The target is an MBL fold metallo-hydrolase from Archaeoglobus, possibly one domain of it.

Target sequence: MKLKSRGCNVYFVEIKGKSFLIDTGTDGRLVAKQVKELDGVLITHAHFDHVAGVRELEKVFGCPIYVHPHDAPYLLGEKEFSFHGVIGKMVKMLEKLFRFTPPENVRSILEVDANVVHTPGHTPGSVCIFVNENAYCGDLLRGGGKLSRKEFCSDYEKYLNSVKLFLSLDWKKAFPGHGSGIDKSTKIKIT

Starting nanobody, numbered sequentially along the chain: QVQLQESGGGLVQAGGSLRLSCAGSGRTSGLTRMAWFRQAPGKEREFVSSINVYTGSTVYRDSVKGRFTIARDNAANAVYLQMNSLKPEDTAVYYCAAFFLLETGGYWGQGTQVTVSS

A model of the two together, with the target as the first chain:
Amino acid sequence: MKLKSRGCNVYFVEIKGKSFLIDTGTDGRLVAKQVKELDGVLITHAHFDHVAGVRELEKVFGCPIYVHPHDAPYLLGEKEFSFHGVIGKMVKMLEKLFRFTPPENVRSILEVDANVVHTPGHTPGSVCIFVNENAYCGDLLRGGGKLSRKEFCSDYEKYLNSVKLFLSLDWKKAFPGHGSGIDKSTKIKIT
Amino acid sequence: QVQLQESGGGLVQAGGSLRLSCAGSGRTSGLTRMAWFRQAPGKEREFVSSINVYTGSTVYRDSVKGRFTIARDNAANAVYLQMNSLKPEDTAVYYCAAFFLLETGGYWGQGTQVTVSS
């Protein structure tokens, strides 16, 4: 179920009888008002617009924050992503206007009894989370099946390889971090 | 419809080595990840290691990095955990898990006991 959010799409899912959010957006209080209980927060990748609400959600629910180990240093504020070009520099400047407090209870998303596939390149620890036939793909694809911008990728060649892998898999609907859901029949141009 | 069988557990002295095996039978299509977990008495099950089926990428719990190695046999439906420099705190039941596309969660084996004596 897609929740009201700012910055990115935030989804509420149930996996084996447990309740999770997928990403947080930039307004964790807005997201927290829409959910009664959480067993955890699943992070598709540690870009600011996906994790900025994480500390508020952690405080409200007392739940673990799950991220792929390759993105954990960025979530913990130990590393910063390098963005490229004019657009990348603008995004980095805007991020400085927000106060980010790292979460305290960070665990590997690979600990969760869930179908998590590592799809690196947009960030080192980007993942897709599969719930039945639905794929929560973060910024691997944008709404309408569009590629993410090269300027925001940590490794664009790996990113394109992860897109090719993702398109080869048997999901029916993808739920991206930005924009509308994607049907598998959607034509997706890799170039 | 997936069955996982662990083997290779046992009793070993501290500093010793063991090699765990996990053989899968039944469904093979859509496998995305295989992993090892462990559970000591009175404790929660904890992640040990994972291998991505598509890329071969591996991840380890920090306390086992450099001592444990996960590997998958491309020709067989099997995953292995080589455990070196074993410590008493590695004592647990070790579980194999397999995760498949179009499924919500994983399949789990029955477990194999590993006991490391001082």
């Amino acid at each position: 179920m897609k929740l009201k959010s700012r910055g990115c799409n935030v989804y509420f899912v149930e996996i084996k009888g447990k309740s999770f959010l997928i990403d947080t957006g930039t307004d964790g209080r807005l997201v927290a008002k829409q959910v009664k209980e959480l067993d955890g927060v699943l992070i598709t990748h540690a870009h600011f617009d996906h994790v900025a609400g994480v500390r508020e959600l952690e405080k409200v629910f007392g739940c673990p924050i799950y991220v792929h180990p390759h993105d954990a240093p960025y979530l913990l504020g130990e590393k910063e992503f390098s963005f490229h070009g004019v657009i990348g520099k603008m995004v980095k400047m805007l991020e400085k206007l927000f106060r980010f407090t790292p979460p305290e209870n960070v665990r590997s998303i690979l600990e969760v009894d869930a179908n998590v596939v590592h799809t690196p390149g947009h960030t080192p620890g980007s993942v897709c989370i599969f719930v039945n036939e639905n794929a929560y793909c973060g910024d691997l694809l944008r709404g309408g099946g569009k590629l993410s911008r090269k300027e925001f990728c940590s490794d664009y060649e790996k990113y394109l390889n992860s897109v090719k892998l993702f398109l080869s898999l048997d999901w029916k609907k993808a739920f991206p971090g930005h924009g509308s859901g994607i049907d598998k029949s959607t034509k997706i141009k890799i170039t | 419809q997936v069955q996982l069988q662990e083997s290779g557990g046992g009793l070993v002295q501290a500093g010793g080595s063991l090699r765990l095996s996990c053989a899968g039978s039944g469904r093979t299509s859509g496998l995305t990840r295989m992993a090892w977990f462990r559970q000591a008495p009175g404790k929660e099950r904890e992640f040990v290691s994972s291998i991505n089926v598509y890329t071969g990428s591996t991840v380890y719990r920090d306390s086992v990095k450099g001592r444990f190695t996960i590997a998958r046999d491309n020709a067989a439906n099997a995953v292995y955990l080589q455990m070196n420099s074993l410590k008493p705190e590695d004592t647990a039941v070790y579980y194999c898990a397999a995760f498949f596309l179009l499924e919500t969660g994983g399949y789990w084996g029955q477990g194999t006991q590993v006991t490391v004596s001082s």

Every structure and binding effect described here is computed, and none is measured.

## Variant 1: S57T + G105L

The predicted outcome of S57T + G105L is a large loss of binding relative to the starting design, our first parent. In the parent, binder S57 in CDR2 only grazes target H118, and G105 in CDR3 lies at the edge of target K16 and D113. The variant cannot be placed reliably on the target, so there are no new contacts to read.

Glycine allows backbone shapes that other residues resist, so leucine may distort or crowd the loop. With two mutations at once, however, we cannot blame either, and neither is kept.

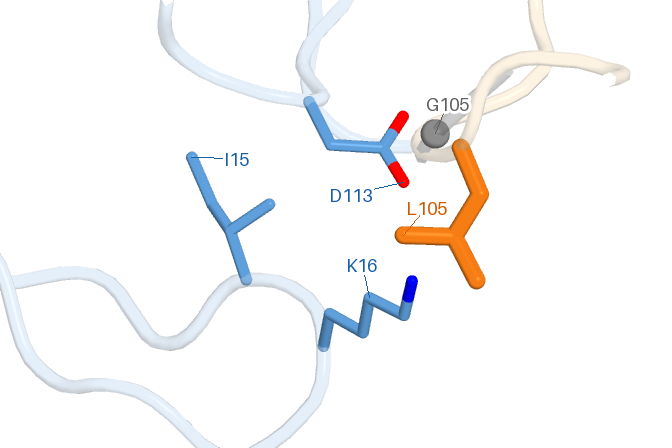
G105L near target I15, K16 and D113, with the old side chain in gray, the new one in orange and target residues in blue. Each close-up shows one of several predicted models, with close polar atoms joined by dashes; the text goes by what most predictions agree on, which may be fewer bonds.

## Variant 2: T104P

T104P probably leaves the binder holding the target about as tightly as the parent does. Binder T104, in CDR3, rests against target I15 and hydrogen bonds to target N132. Proline gives up both interactions and only skims that surface.

Either those contacts are worth little, or proline makes up for them by stiffening the loop. The parent is unchanged.

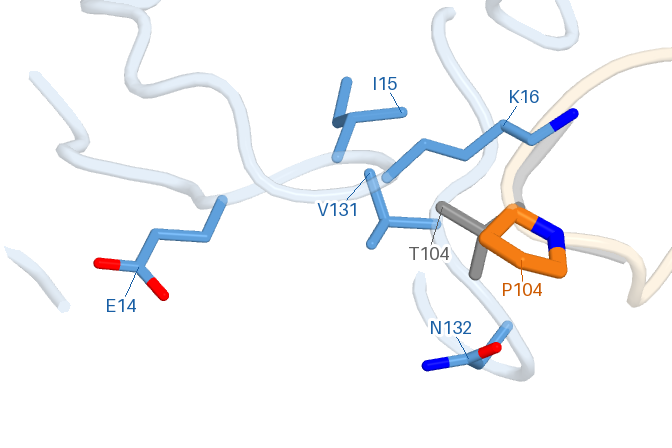
T104P beside target I15, K16 and N132.

## Variant 3: R33G + S57R

With R33G + S57R, the binder is predicted to be far looser than the parent. Binder R33, in CDR1, lies against target L110 and hydrogen bonds to the target backbone at L110, A114 and V116. Glycine has no side chain to do any of this, while the other mutation puts a long, charged residue near target H118.

No dependable complex emerges. Losing R33 is the natural suspect, though this pair cannot establish it. The parent stays.

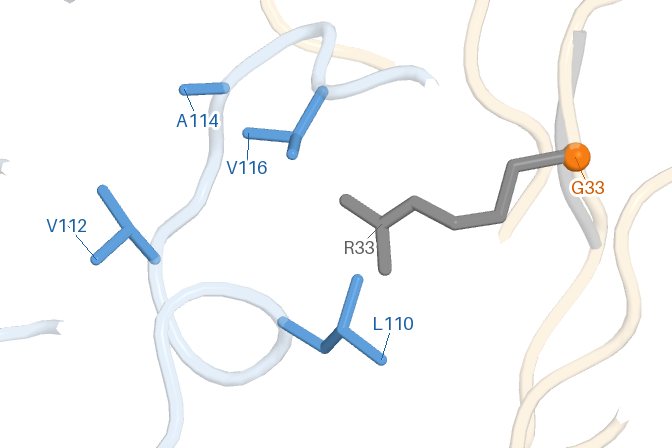
R33G, with the variant laid onto the parent's pose, near target L110, A114 and V116.

## Variant 4: S50E + S57K

Next comes S50E + S57K, which diminishes predicted binding. In the binder's CDR2, E50 leans on target L110, which serine hardly reached, while K57 finds no lasting partner. Binder F99 picks up target N115, but binder R33 loses its side-chain contact with target L110, and binder V59 loses target P69.

A carboxylate is a poor companion for leucine, and it may disturb R33 as well. A new contact is not necessarily a useful one. Both mutations are dropped.

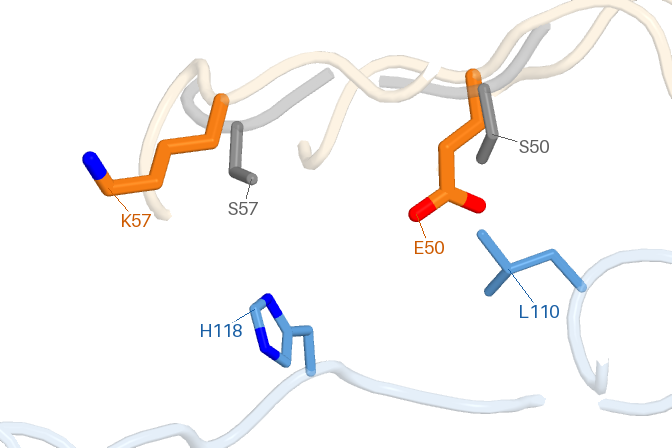
S50E + S57K with target L110 and H118.

## Variant 5: T104G

The binder with T104G underperforms the parent in the prediction. As with proline, the contact with target I15 fades and the hydrogen bond to target N132 disappears.

Since proline loses the same interactions at no apparent cost, the difference may lie in the backbone. Proline restricts it, whereas glycine frees it, and a floppier loop pays more to settle on a surface. T104 remains.

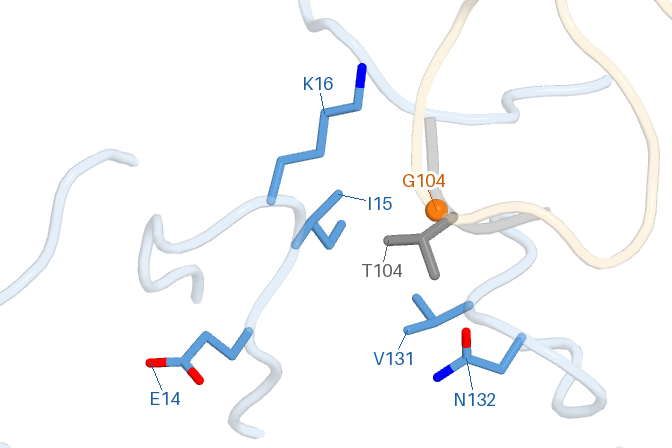
T104G beside target I15, K16 and N132.

## Variant 6: S57N + F100Y

A first look at S57N + F100Y suggests that it hurts predicted binding. Binder N57 brushes target H118 just as serine does. In CDR3, Y100 keeps the hydrogen bond that F100 makes to target N115, as expected for a bond made through the binder's backbone.

The contacts do not explain this loss, and the parent stands.

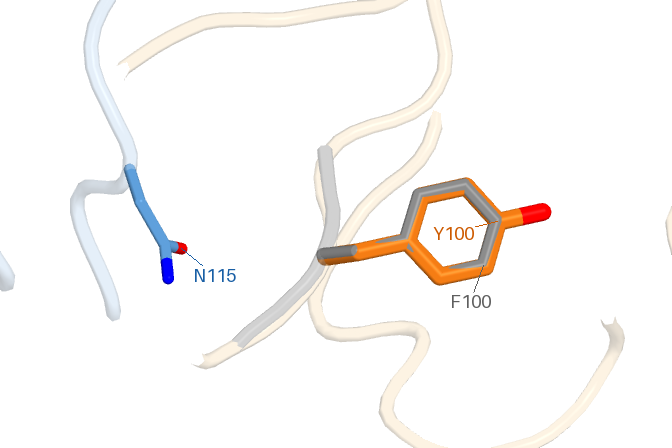
F100Y next to target N115.

## Variant 7: R33F + F99R

The computed outcome of R33F + F99R is a severe loss of binding. Phenylalanine at binder position 33 cannot donate arginine's hydrogen bonds to the target backbone. Meanwhile, CDR3 loses the F99 ring that lies over target D113 and A114.

Arginine near an aspartate sounds attractive, yet the variant has no trustworthy placement on the target. Trading an aromatic and a basic residue between these sites evidently does not preserve their roles. Neither mutation is retained.

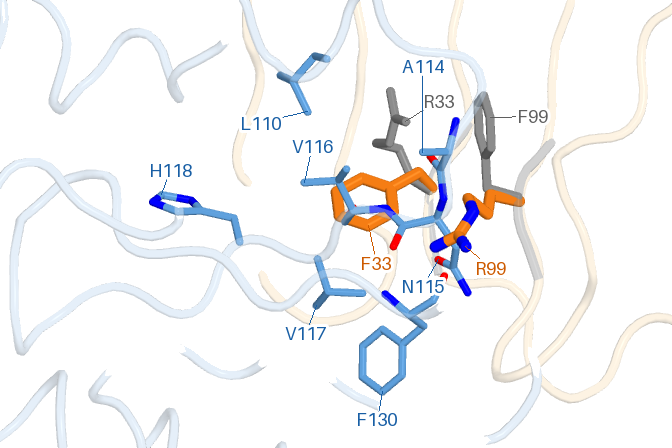
R33F + F99R, with the variant laid onto the parent's pose, near target L110, A114, N115 and V116.

## Variant 8: F99Y + F100T

F99Y + F100T probably leaves the binder gripping the target less tightly. Binder Y99 still covers target D113 and A114 and now reaches N115, while T100 preserves the backbone hydrogen bond to that same asparagine. Binder T104 adds a main-chain bond with target N115, and binder L102 loses touch with target E133.

These changes offer no clear reason for the decline. The F100 ring might support the shape of CDR3, but it is never changed alone. We keep the parent.

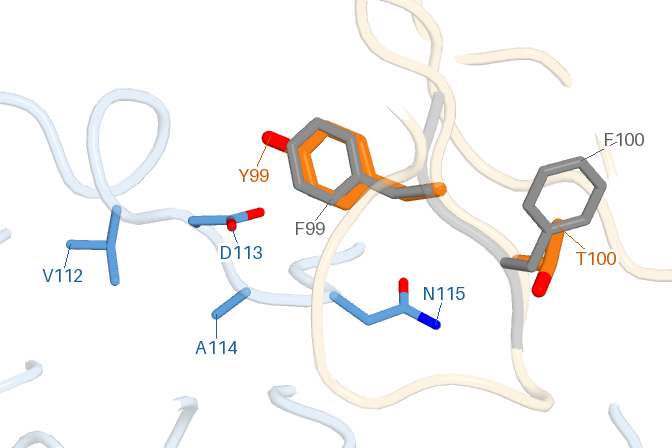
F99Y + F100T along target D113, A114 and N115.

## Variant 9: F99K + L102I

With F99K + L102I, predicted binding is much looser than the parent's. Lysine replaces the binder's flat ring over target D113 and A114 with a flexible, charged chain. Isoleucine puts a branch close to the CDR3 backbone where L102 meets target E133.

The complex becomes too uncertain to inspect. As in variant 7, a positive charge at position 99 accompanies a large loss, though again with a second mutation present. Both are discarded.

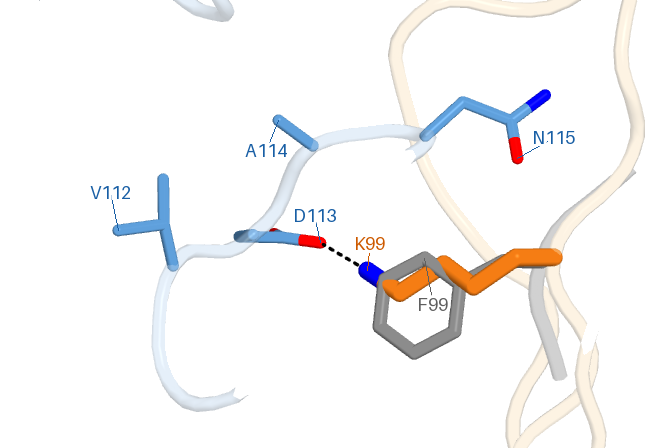
F99K near target D113, A114 and N115.

## Variant 10: L102G

Here we examine L102G, which enhances predicted binding. The binder's leucine lies against target E133, an awkward match of hydrocarbon and charge. With it gone, binder G102 and E103 both form main-chain hydrogen bonds with target N132, and binder T32 and F99 settle against target N115. In exchange, binder T104 lets go of target I15 and N132, and binder V59 leaves target P69.

Glycine plausibly lets this stretch of CDR3 approach the target backbone to backbone. Compare T104G: the same residue has opposite effects two positions apart. This variant becomes the parent.

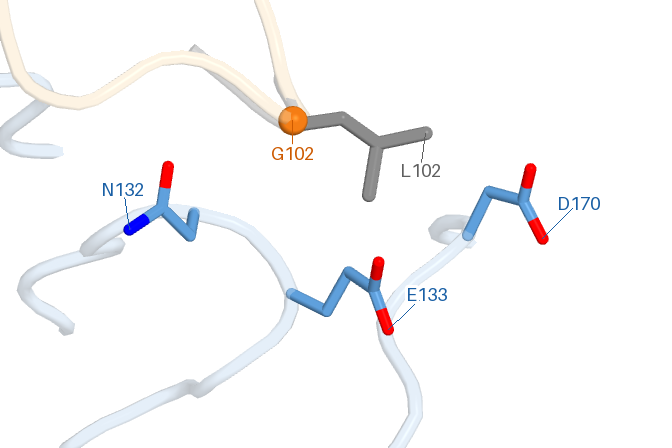
L102G beside target N132, E133 and D170.

## Variant 11: N52E + T104P

The binder with N52E + T104P is predicted to outbind the new parent. In CDR2, N52 sits at the fringe of target V117 and H118, whereas the longer E52 lies against H118 and hydrogen bonds to its backbone. Binder P104 rests on target K16, which threonine only approached. The main-chain bonds from binder G102 and E103 to target N132 are lost, as is binder T32's packing against target N115.

Glutamate's reach is an appealing explanation, since T104P was neutral earlier. That test had a different parent, however, so the credit stays with the pair. Both are carried forward.

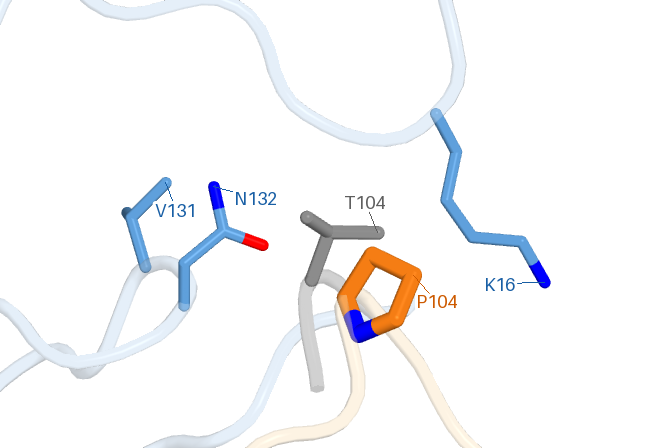
T104P with target K16, V131 and N132.

## Variant 12: Y54R + P104W

At a glance, Y54R + P104W seems to hurt predicted binding badly. Binder Y54, in CDR2, sits on the hydrophobic pair of target L165 and L169, and P104 touches target K16. The variant yields no credible bound structure.

Arginine would bring charge onto a greasy patch, and tryptophan would add bulk while removing proline's restraint. Either could be responsible, and the parent is retained.

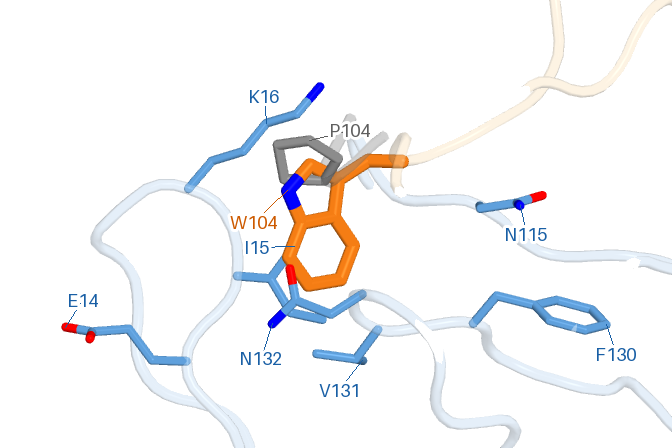
P104W among target I15, K16, F130 and N132.

## Variant 13: Y54L + F99W

The predicted outcome of Y54L + F99W is a gain in binding. Binder L54 keeps a hydrophobic contact with target L165 but no longer reaches L169. Where F99 simply covers target D113 and A114, W99 hydrogen bonds to D113 and the A114 backbone and lies against A114 and N115. Binder G102 regains its main-chain bond with target N132, while P104 slips off target K16.

Tryptophan offers a broad ring together with an NH donor, which seems well suited to this polar loop. Its contribution cannot be separated from leucine's, and both enter the parent.

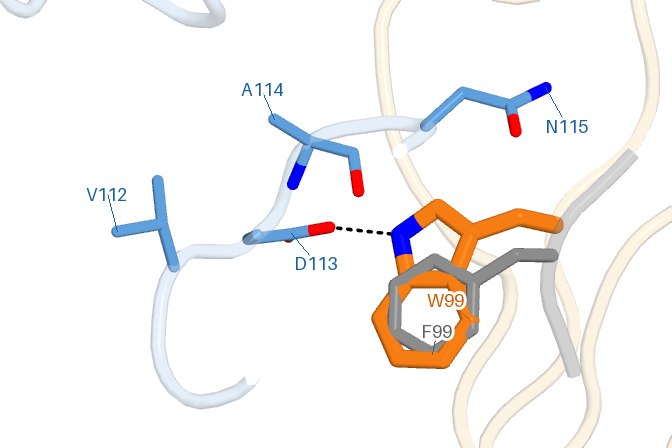
F99W against target D113, A114 and N115.

## Variant 14: P104L

P104L probably leaves binding about as tight as before. The parent's proline makes only glancing contact, while leucine rests against target N132. Binder E103 gains a main-chain bond with target N132, and the backbone of binder G106 bonds to target K16.

These additions may merely offset the loss of proline's rigidity. P104 stays.

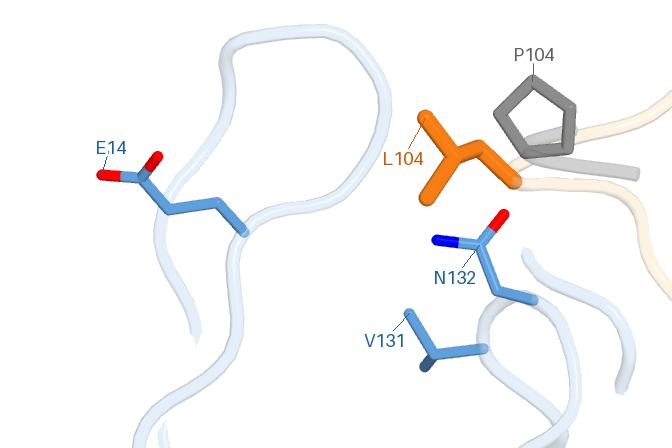
P104L near target E14, V131 and N132.

## Variant 15: R33M

With R33M, the binder is predicted to be far looser than the parent. Binder R33 here lies along target L110 and hydrogen bonds to the target backbone at A114 and V116. Methionine is also long and flexible, but it lacks the charged, hydrogen-donating tip, and no convincing complex forms.

This single mutation isolates what variants 3 and 7 could only suggest: R33 itself matters, most likely through those backbone bonds. Arginine is kept.

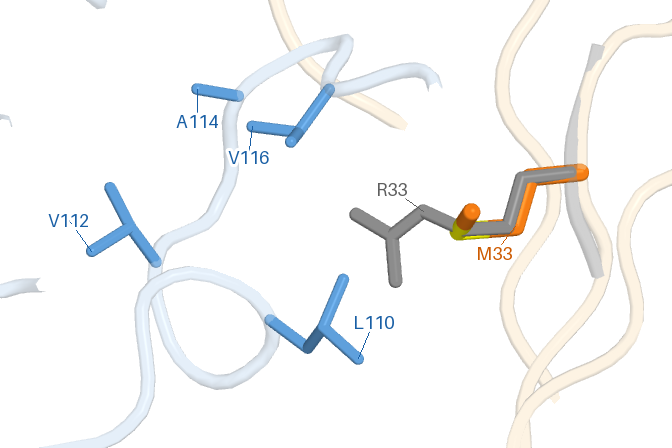
R33M, with the variant laid onto the parent's pose, near target L110, A114 and V116.

## The resulting design

The best design is variant 13, carrying N52E + Y54L + F99W + L102G + T104P. It is predicted to bind far better than the starting nanobody, with a confidently modelled interface.

Final sequence: QVQLQESGGGLVQAGGSLRLSCAGSGRTSGLTRMAWFRQAPGKEREFVSSIEVLTGSTVYRDSVKGRFTIARDNAANAVYLQMNSLKPEDTAVYYCAAWFLGEPGGYWGQGTQVTVSS

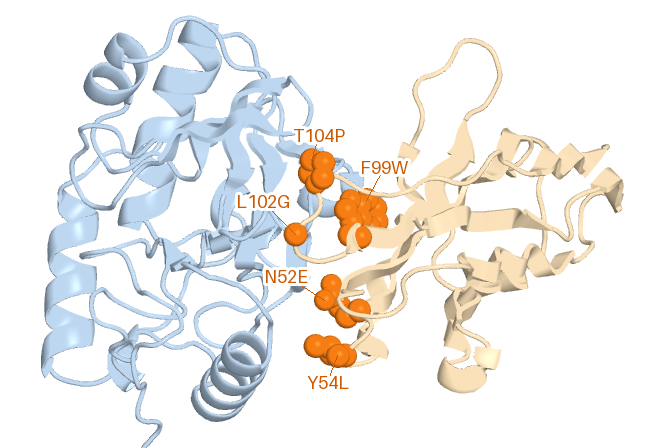
The final complex, with the target in pale blue, the binder in pale orange and side chains that differ from the start as orange spheres.

## What the target wants

The predictions favor a binder that satisfies the target's exposed backbone from A114 to H118. Arginine at binder position 33 is the clearest requirement. Tryptophan at 99, over target D113 to N115, and glutamate at 52, reaching target H118, also fit, although each arrives with a partner mutation. Glycine is favored at 102, beside target N132, and a hydrophobic residue appears to suit 54, facing target L165.

Several untested binder residues complete the modelled interface. F37, F47 and V59 cover target L110 and E111, and L101 meets target F130, L169 and D170. T32 hydrogen bonds to target N115, G106 and W108 bond to target D113, and E44 forms a salt bridge with target R107.

The predictions argue against replacing R33, and against glycine at 104, where threonine, proline and leucine are all tolerated. More tentatively, because the evidence comes from paired mutations, they discourage positive charge at binder positions 54 and 99, glutamate at 50, bulk at 105, tryptophan at 104, and changes to S57 or F100.